# Mutating a minibinder against a Bacteroidota ester cyclase

The target is an ester cyclase from a Bacteroidota bacterium.

Target sequence: MATTDVVKLNEQVIETWNRHDTDKFLALCDESIVWTINKGPETFKGKQQVKEYFENWRNAFPDLNIRIRNTVSNADQISVEYEFTGTHKGDLRTRPDMPEINPTNKRVTAYGCYTARVKGGKLAEVNNYPDRLGLIDQLGVLESLHQSVH

Starting minibinder: MKFKLSKKDAELIKRVVEAIKTGAATEAEKEALRKELYDLYERAKKKAPKDKKFLQYLQALLFLLNS

Folding the sequences together gives this model.
Amino acid sequence: MATTDVVKLNEQVIETWNRHDTDKFLALCDESIVWTINKGPETFKGKQQVKEYFENWRNAFPDLNIRIRNTVSNADQISVEYEFTGTHKGDLRTRPDMPEINPTNKRVTAYGCYTARVKGGKLAEVNNYPDRLGLIDQLGVLESLHQSVH
Amino acid sequence: MKFKLSKKDAELIKRVVEAIKTGAATEAEKEALRKELYDLYERAKKKAPKDKKFLQYLQALLFLLNS
């Protein structure tokens, strides 16, 4: 795959996020895609789990927008610095079994970077390193109150 | 009605906040914190379901530990 083809694939993927185009997003993913956040327990394997991740963030932030800030790529890999913006209008969770953060109506601007590997013209692996603390802090839910005891 | 936060639970929250802010905790240490914090969340939800700001705060900490 040529370097320009990897960049074009990445641009198409970002467009699906910005347009909330779930079907197109999944069509750009390899069947065995692995999508990991901060190398931690927020990890999604296969199209069904990646679909749930995509829908969680799109529904939590209906006006979500991702802007590419910088790109470095070769024939089958890409590294991207990005800006995420949105207004927190829906329930937000890391996984289905975890408590949700109910809508705060706060607008956020968060930054991150990810690497991706491409296989057969499809997105096969994503390692995303978002500033989760910065995002959640902007929701105003970390200003609580209960540093006091009793 | 606000949840009465014990000294032990306040110390747990301090350890959780430190782990999130520094990023220095190992995954095993974070998993142990998640279990303790989830227990606190369930106790708080049962005993003070109307303390919405505190419950939301615990939800946010759990989100960050699972992220």
């Amino acid at each position: 795959m040529a370097t320009t083809d990897v960049v074009k694939l990445n641009e198409q993927v970002i467009e699906t996020w910005n347009r909330h185009d779930t079907d197109k997003f999944l069509a750009l993913c390899d069947e065995s895609i692995v999508w990991t956040i901060n190398k931690g327990p927020e990890t999604f394997k296969g199209k069904q789990q990646v679909k749930e991740y995509f829908e969680n963030w799109r529904n939590a932030f209906p006006d979500l927008n991702i802007r590419i800030r910088n790109t470095v790529s070769n024939a089958d890999q890409i590294s991207v610095e990005y800006e995420f913006t949105g207004t927190h209008k829906g329930d937000l969770r890391t996984r289905p079994d975890m408590p949700e953060i109910n809508p705060t109506n706060k607008r956020v601007t968060a930054y991150g970077c990810y690497t991706a590997r491409v296989k057969g013209g499809k997105l096969a692996e994503v390692n995303n390193y978002p500033d989760r603390l910065g995002l959640i802090d902007q929701l105003g839910v970390l200003e609580s109150l209960h540093q006091s005891v009793h | 009605m606000k949840f009465k936060l014990s000294k032990k639970d306040a110390e747990l929250i301090k350890r959780v906040v430190e782990a999130i802010k520094t990023g220095a905790a190992t995954e095993a240490e974070k998993e142990a914190l998640r279990k303790e914090l989830y227990d606190l969340y369930e106790r708080a939800k049962k005993k003070a379901p109307k303390d919405k700001k505190f419950l939301q705060y615990l939800q946010a900490l759990l989100f960050l530990l699972n992220s």

Every structure and binding effect here is a computer prediction rather than a measurement.

## Design 1: p.Glu27Ala, p.Phe54Leu, p.Leu64Phe

In the starting binder, our first incumbent, Glu27 (helix 2) and Phe54 (helix 3) only graze the target, while Leu64 (helix 3) nestles against target Arg132, Leu133, Ile136 and Leu142. Predicted affinity falls sharply. No reliable pose emerges, but a rigid ring may fit poorly in the leucine's place.

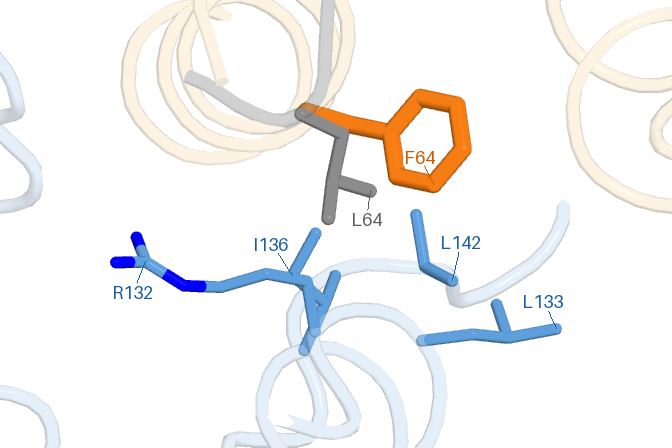
Binder p.Leu64Phe, with the old side chain in gray, the new in orange, and target Arg132, Leu133, Ile136 and Leu142 in blue. Only one of the repeated predictions is pictured each time, with dashes for its possible hydrogen bonds; a bond that most other predictions lack is treated as absent in the text.

## Design 2: p.Leu5Gln, p.Arg34Tyr, p.Lys53Tyr

These binder residues are peripheral: Leu5, in a loop, brushes the target's C-terminus, Arg34 (helix 2) lies near target Pro41, and Lys53 (helix 3) near target Ser144 and Leu145. Predicted affinity decreases. The binder cannot be placed with confidence, and such light contacts do not explain why.

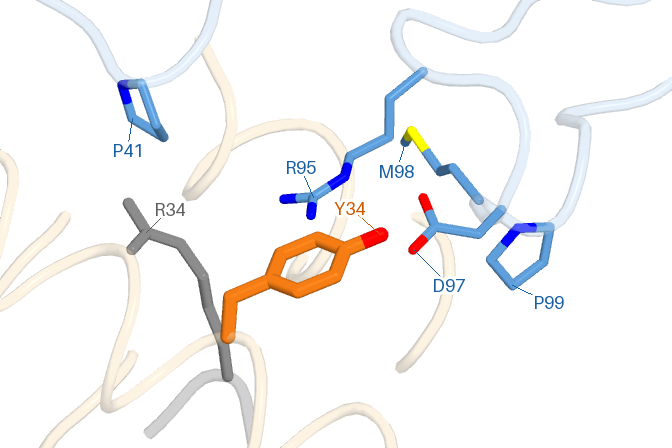
Binder p.Arg34Tyr with target Pro41, Arg95, Met98 and Pro99.

## Design 3: p.Tyr57Gln, p.Leu62Trp, p.Phe63Trp

On binder helix 3, Tyr57 meets target Leu142 and Ser144, Leu62 meets target Pro99, and Phe63 occupies a pocket formed by target Trp57, Leu92, Arg93, Thr94, Ile101, Arg132 and Ile136. The predicted effect is negative. With the pose uncertain, crowding by the adjacent tryptophans is only a guess.

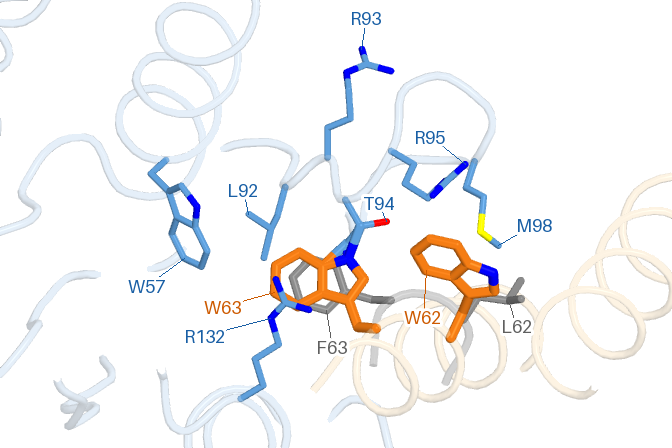
Binder p.Phe63Trp and p.Leu62Trp with target Trp57, Leu92, Thr94 and Met98.

## Design 4: p.Lys53Ile, p.Ser67Gly

Binder Lys53 sits at the rim, whereas the terminal Ser67 hydrogen-bonds to target Glu42 and Arg132. Predicted affinity is lower than the incumbent's. There is no dependable pose, though glycine's lack of a hydroxyl could cost the binder a polar anchor.

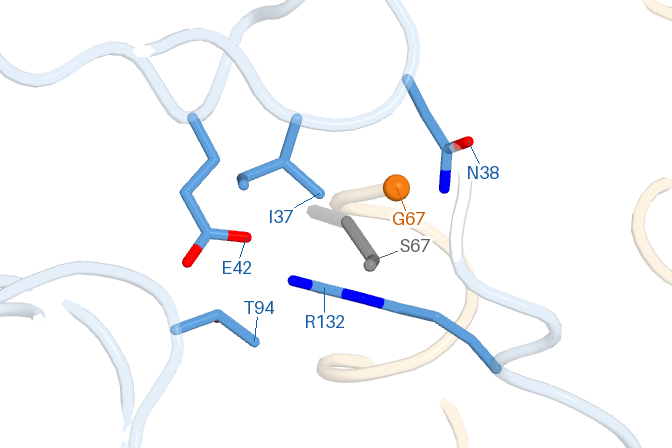
Binder p.Ser67Gly with target Glu42, Thr94 and Arg132.

## Design 5: p.Glu27Gln, p.Lys53Asp, p.Gln59Arg

Binder Glu27 and Lys53 make glancing contacts, and Gln59 on helix 3 hydrogen-bonds to the backbone of target Glu100. Predicted affinity rises substantially, and all three mutations pass into the new incumbent.

Arg59 lies against target Glu100 and hydrogen-bonds to target Asn102. Binder Gln56 now also reaches target Ile101 and Asn102, bonding to the latter's backbone, while Gln27 and Asp53 stay peripheral. A closer fit to this target loop, helped by a positive charge beside its glutamate, is a plausible cause, although no mutation is tested alone.

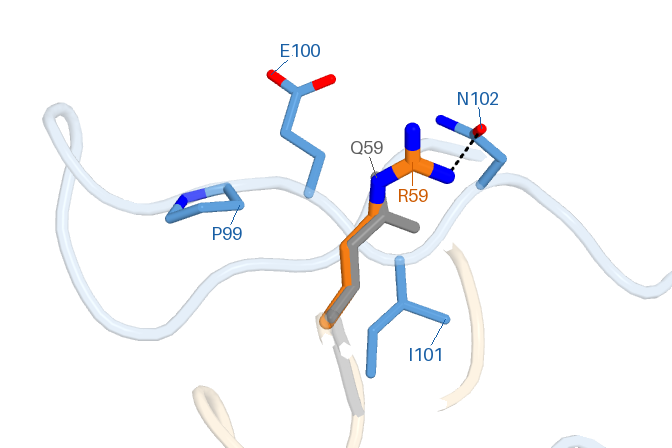
Binder p.Gln59Arg with target Pro99, Glu100, Ile101 and Asn102.

## Design 6: p.Tyr38Phe, p.Tyr57Leu, p.Arg59Ala

Binder Tyr38 (helix 2) rests on target Pro99, Tyr57 on target Leu142 and Leu145, and Arg59 engages target Glu100 and Asn102. Predicted affinity is essentially unchanged, so the incumbent stays.

Phe38 and Leu57 keep the same partners, Ala59 touches target Pro99, and binder Val17 picks up target Leu145. The arginine is apparently dispensable in this combination, perhaps because nonpolar packing compensates.

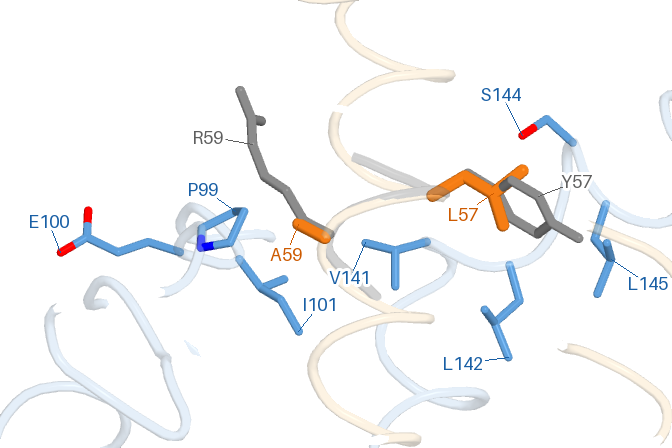
Binder p.Tyr57Leu and p.Arg59Ala with target Pro99, Glu100, Leu142 and Leu145.

## Design 7: p.Tyr38Met, p.Gln56Ala, p.Tyr57Phe

The same two binder tyrosines change along with Gln56, which contacts target Ile101, Asn102 and Val141. A large decrease in predicted affinity follows. Met38 and Phe57 preserve their predecessors' contacts, but Ala56 scarcely reaches target Val141. Losing the glutamine's packing and its bond to the target backbone is the likeliest cause.

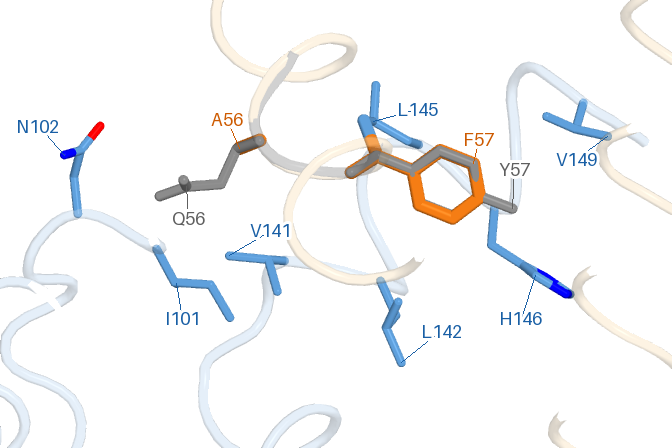
Binder p.Tyr57Phe and p.Gln56Ala with target Ile101, Asn102, Val141 and Leu142.

## Design 8: p.Tyr38Asn, p.Ala60Tyr

Binder Tyr38 covers target Pro99, and the small Ala60 on helix 3 faces target Val141. Predicted affinity is much lower. No trustworthy pose results; tyrosine may simply be too big for a spot where the helix approaches the target closely.

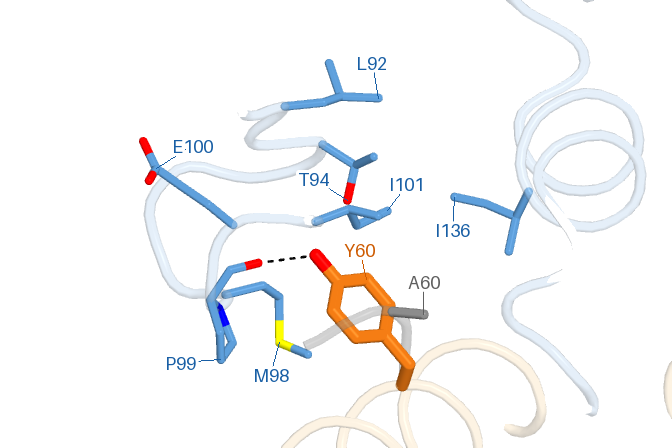
Binder p.Ala60Tyr with target Leu92, Pro99, Ile101 and Ile136.

## Design 9: p.Gln27Met, p.Asn66Gln

Binder Gln27 skims target Lys39 to Pro41. Asn66, ending helix 3, touches target Thr94 and Met98 and hydrogen-bonds to target Arg95. Predicted affinity holds about level, and neither mutation is kept.

Met27 settles on target Pro41, and Gln66 bonds to target Thr94 and, backbone to backbone, Glu42. These gains may be offset as binder Arg59 and Ser67 lose packing against target Glu100 and Arg132, respectively.

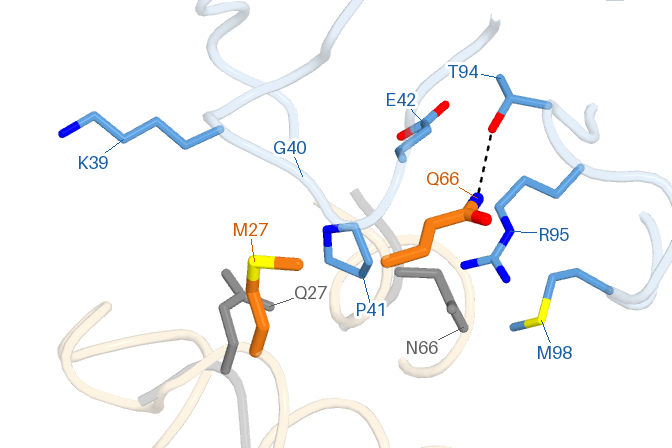
Binder p.Asn66Gln and p.Gln27Met with target Pro41, Glu42, Thr94 and Arg95.

## Design 10: p.Leu40Val, p.Asp53Lys, p.Gln56Ala

Binder Leu40 (helix 2) has no lasting target contact, Asp53 grazes target Leu145 and Ser148, and Gln56 holds the target loop at Asn102. Predicted affinity falls.

Lys53 forms a salt bridge with target Glu143, but Ala56 again lets go of the loop, and binder Asn66 loses its bond to target Arg95. The new charge pair seems insufficient to cover those losses.

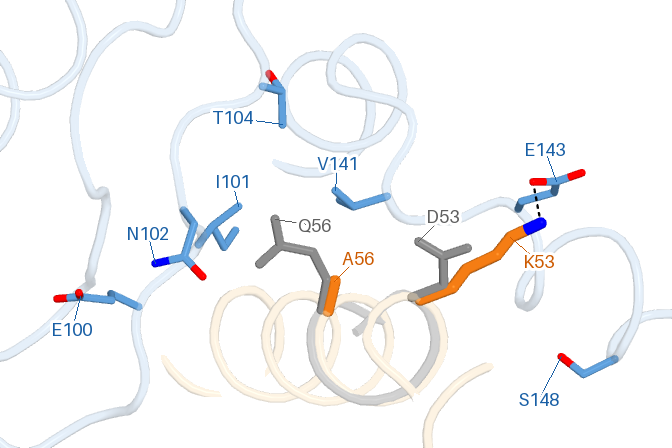
Binder p.Gln56Ala and p.Asp53Lys with target Ile101, Asn102, Val141 and Glu143.

## Design 11: p.Tyr38His, p.Tyr57Ile, p.Leu65Asp

Binder Tyr38 leans on target Pro99 and Tyr57 on target Leu142 and Leu145, while Leu65 (helix 3) makes no persistent target contact. The predicted effect is strongly negative.

His38 makes only faint contact, Ile57 gives up target Leu142, and binder Ser67 loses its hydrogen bonds. Aspartate, a poor helix former, might also unsettle the end of helix 3.

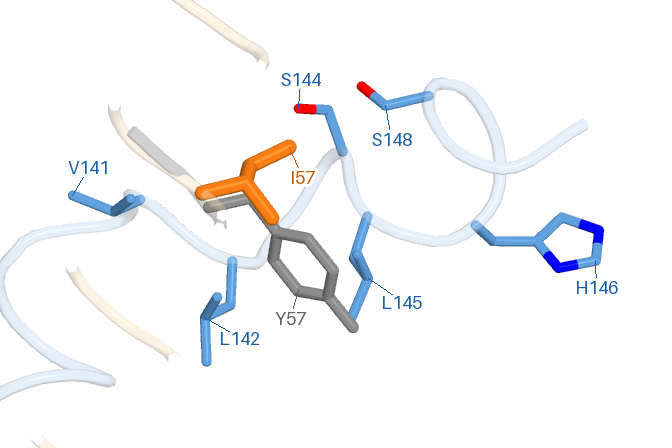
Binder p.Tyr57Ile with target Leu142, Ser144 and Leu145.

## Design 12: p.Lys2Arg, p.Arg59Met

Lys2, in the binder's opening loop, brushes target Ser148, and Arg59 pairs with target Glu100 and Asn102. Predicted affinity decreases steeply.

Arg2 remains marginal. Met59 lies against target Pro99 and Glu100 without the hydrogen bond, and binder Gln56 loses packing with target Asn102. Since alanine is tolerated at 59 in design 6, disturbing Gln56 may matter more than removing arginine itself.

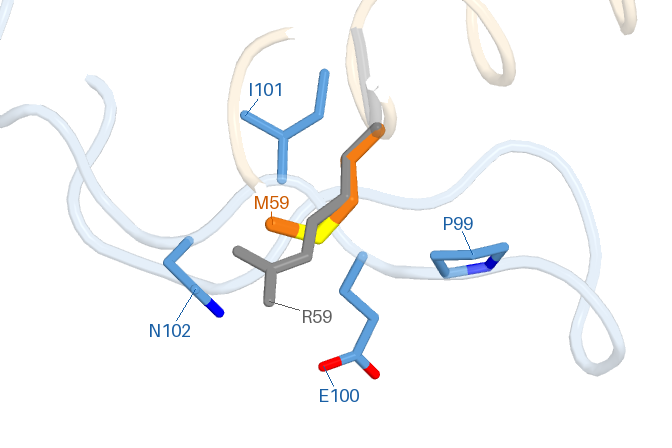
Binder p.Arg59Met with target Pro99, Glu100, Ile101 and Asn102.

## Design 13: p.Gln27Asn, p.Tyr57Phe, p.Phe63Ile

Binder Gln27 is at the edge, Tyr57 meets target Leu142 and Leu145, and Phe63 fills the pocket. Predicted affinity is far lower. Asn27 stays peripheral and Phe57 retains both leucines, but Ile63 reaches only target Thr94 and Ile101. The shorter, branched side chain probably leaves the pocket underfilled.

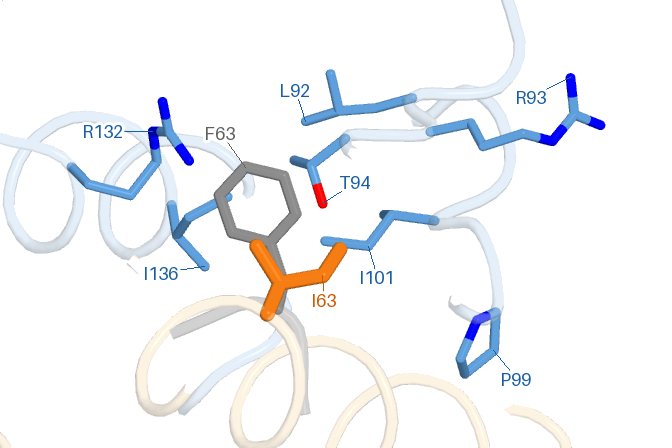
Binder p.Phe63Ile with target Leu92, Thr94, Ile101, Arg132 and Ile136.

## Design 14: p.Arg34Lys, p.Phe54Met, p.Arg59Leu

In the incumbent, Arg34 grazes target Pro41, Phe54 rests on target Leu145 and Val149, and Arg59 bonds to target Asn102. Here predicted affinity falls a long way.

Lys34 changes little, Met54 loses target Val149, and Leu59 shifts to target Pro99 and Ile101. Binder Gln56 loses target Ile101, and binder Ile20 loses target Leu133. A bulky nonpolar residue at 59 may again interfere with Gln56.

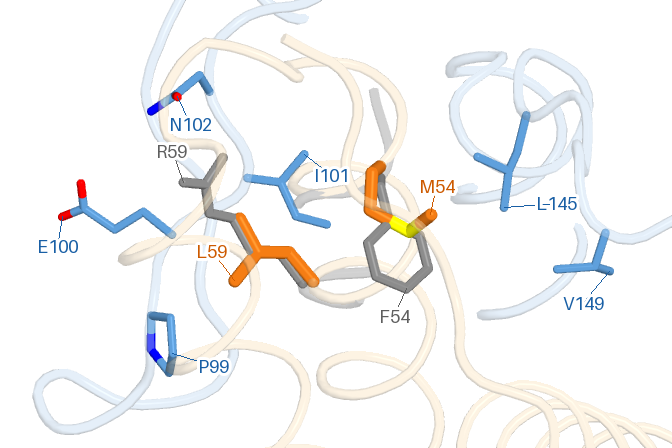
Binder p.Arg59Leu and p.Phe54Met with target Pro99, Ile101, Leu145 and Val149.

## Design 15: p.Ile20Val, p.Ala60Val, p.Phe63Trp

Binder Ile20 (helix 1) touches target Leu133, Ala60 touches target Val141, and Phe63 sits in the pocket. The result is a large fall in predicted affinity.

Val60 gains neighbours and Trp63 hydrogen-bonds to target Thr94, yet Val20 hardly reaches target Leu133, and binder Arg59, Asn66 and Ser67 all shed interactions. Extra bulk in the centre may push helix 3 out of position.

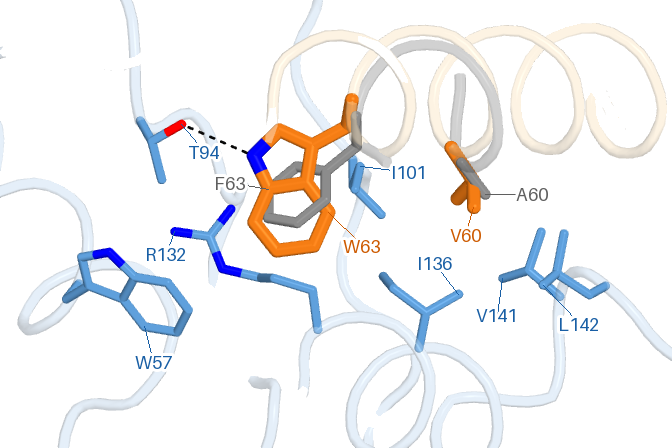
Binder p.Phe63Trp and p.Ala60Val with target Trp57, Thr94, Ile136 and Val141.

## Design 16: p.Gln27Asp, p.Phe63Tyr

Binder Gln27 lightly touches target Lys39 to Pro41, while the Phe63 ring reaches target Trp57 in the pocket. Predicted affinity decreases. Tyr63 loses target Trp57 and Arg93, and binder Ser67 no longer bonds to target Glu42 or Arg132. The added hydroxyl seems ill suited to this largely nonpolar pocket, though Asp27 may contribute.

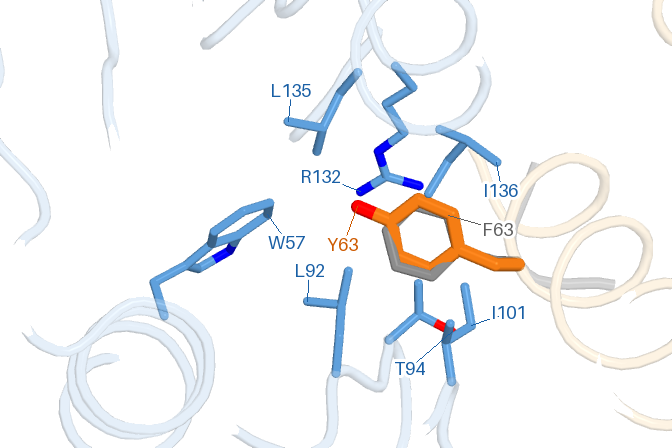
Binder p.Phe63Tyr with target Trp57, Leu92, Arg132 and Ile136.

## Design 17: p.Tyr41Pro, p.Gln56Ser

Binder Tyr41 (helix 2) presses on target Pro99, and Gln56 spans target Ile101, Asn102 and Val141. The predicted effect is negative and large. Pro41 has no stable target contact, and Ser56 keeps only target Val141. Proline probably distorts the helix, and serine looks too short to reach target Asn102.

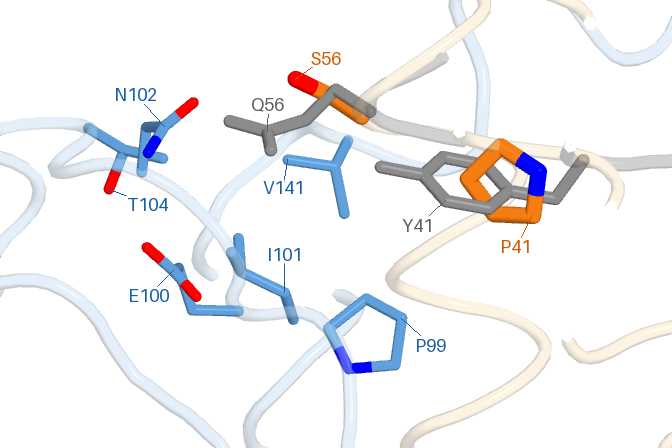
Binder p.Gln56Ser and p.Tyr41Pro with target Pro99, Ile101, Asn102 and Val141.

## Design 18: p.Lys21Tyr, p.Tyr38Met

Binder Lys21 (helix 1) has no regular partner on the target, and Tyr38 sits on target Pro99. Predicted affinity increases, making this the incumbent.

Tyr21 joins binder Ile20 against target Leu133, and the flexible Met38 covers target Met98 as well as Pro99. Broader nonpolar contact probably explains the gain, though it cannot be assigned to either mutation.

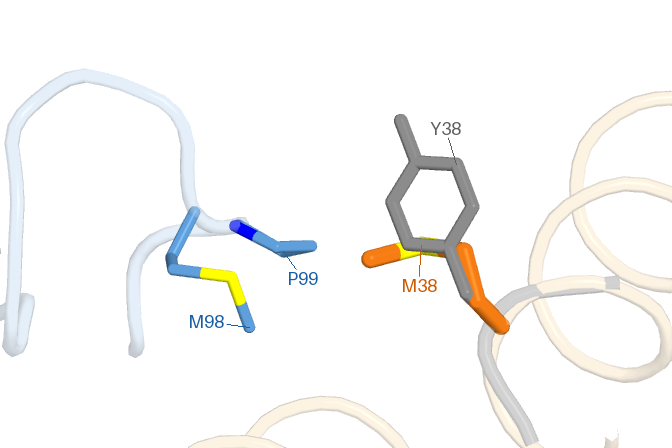
Binder p.Tyr38Met with target Met98 and Pro99.

## The resulting binder

Design 18 is the best overall, with far higher predicted affinity than the start and a confidently modelled interface. It carries p.Lys21Tyr, p.Glu27Gln, p.Tyr38Met, p.Lys53Asp and p.Gln59Arg.

Final sequence: MKFKLSKKDAELIKRVVEAIYTGAATQAEKEALRKELMDLYERAKKKAPKDKDFLQYLRALLFLLNS

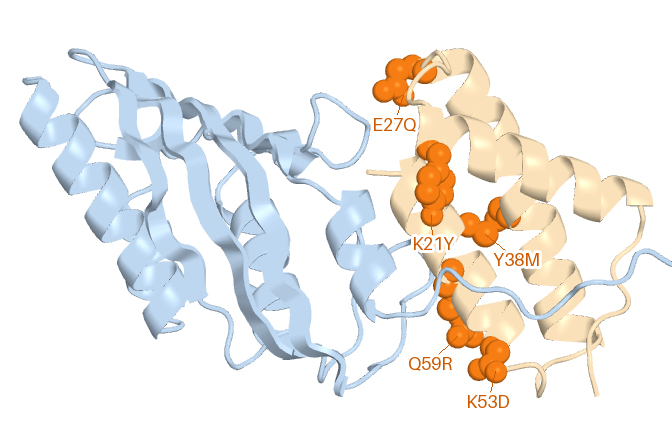
The final complex, with the target in pale blue, the binder in pale orange, and side chains that differ from the start as orange spheres.

## What this target wants

The predictions favor an interface carried by binder helix 3, although the mutations come in groups, so each position's role is inferred. At the centre they prefer phenylalanine at 63, in the pocket lined by target Trp57, Leu92, Ile101 and Ile136, flanked by a small Ala60 and an aliphatic Leu64. Polar anchors lie on either side: Gln56 reaches the backbone of target Asn102, Ser67 bonds to target Glu42 and Arg132, and an amide at 66 meets target Thr94 and Arg95. Arginine suits binder position 59, with alanine tolerated in one combination.

Around that helix, the predictions favor nonpolar cover: Ile20 and Tyr21 on target Leu133, and Met38 and Tyr41 around target Pro99. Binder position 57 appears to accept tyrosine or leucine against target Leu142.

The changes to avoid are those that accompany lower predicted affinity: isoleucine, tyrosine or tryptophan at binder position 63, extra bulk at 60 or 64, a shortened side chain at 56, methionine or leucine at 59, asparagine or histidine at 38, glycine at 67, and poor helix formers such as proline at 41 or aspartate at 65.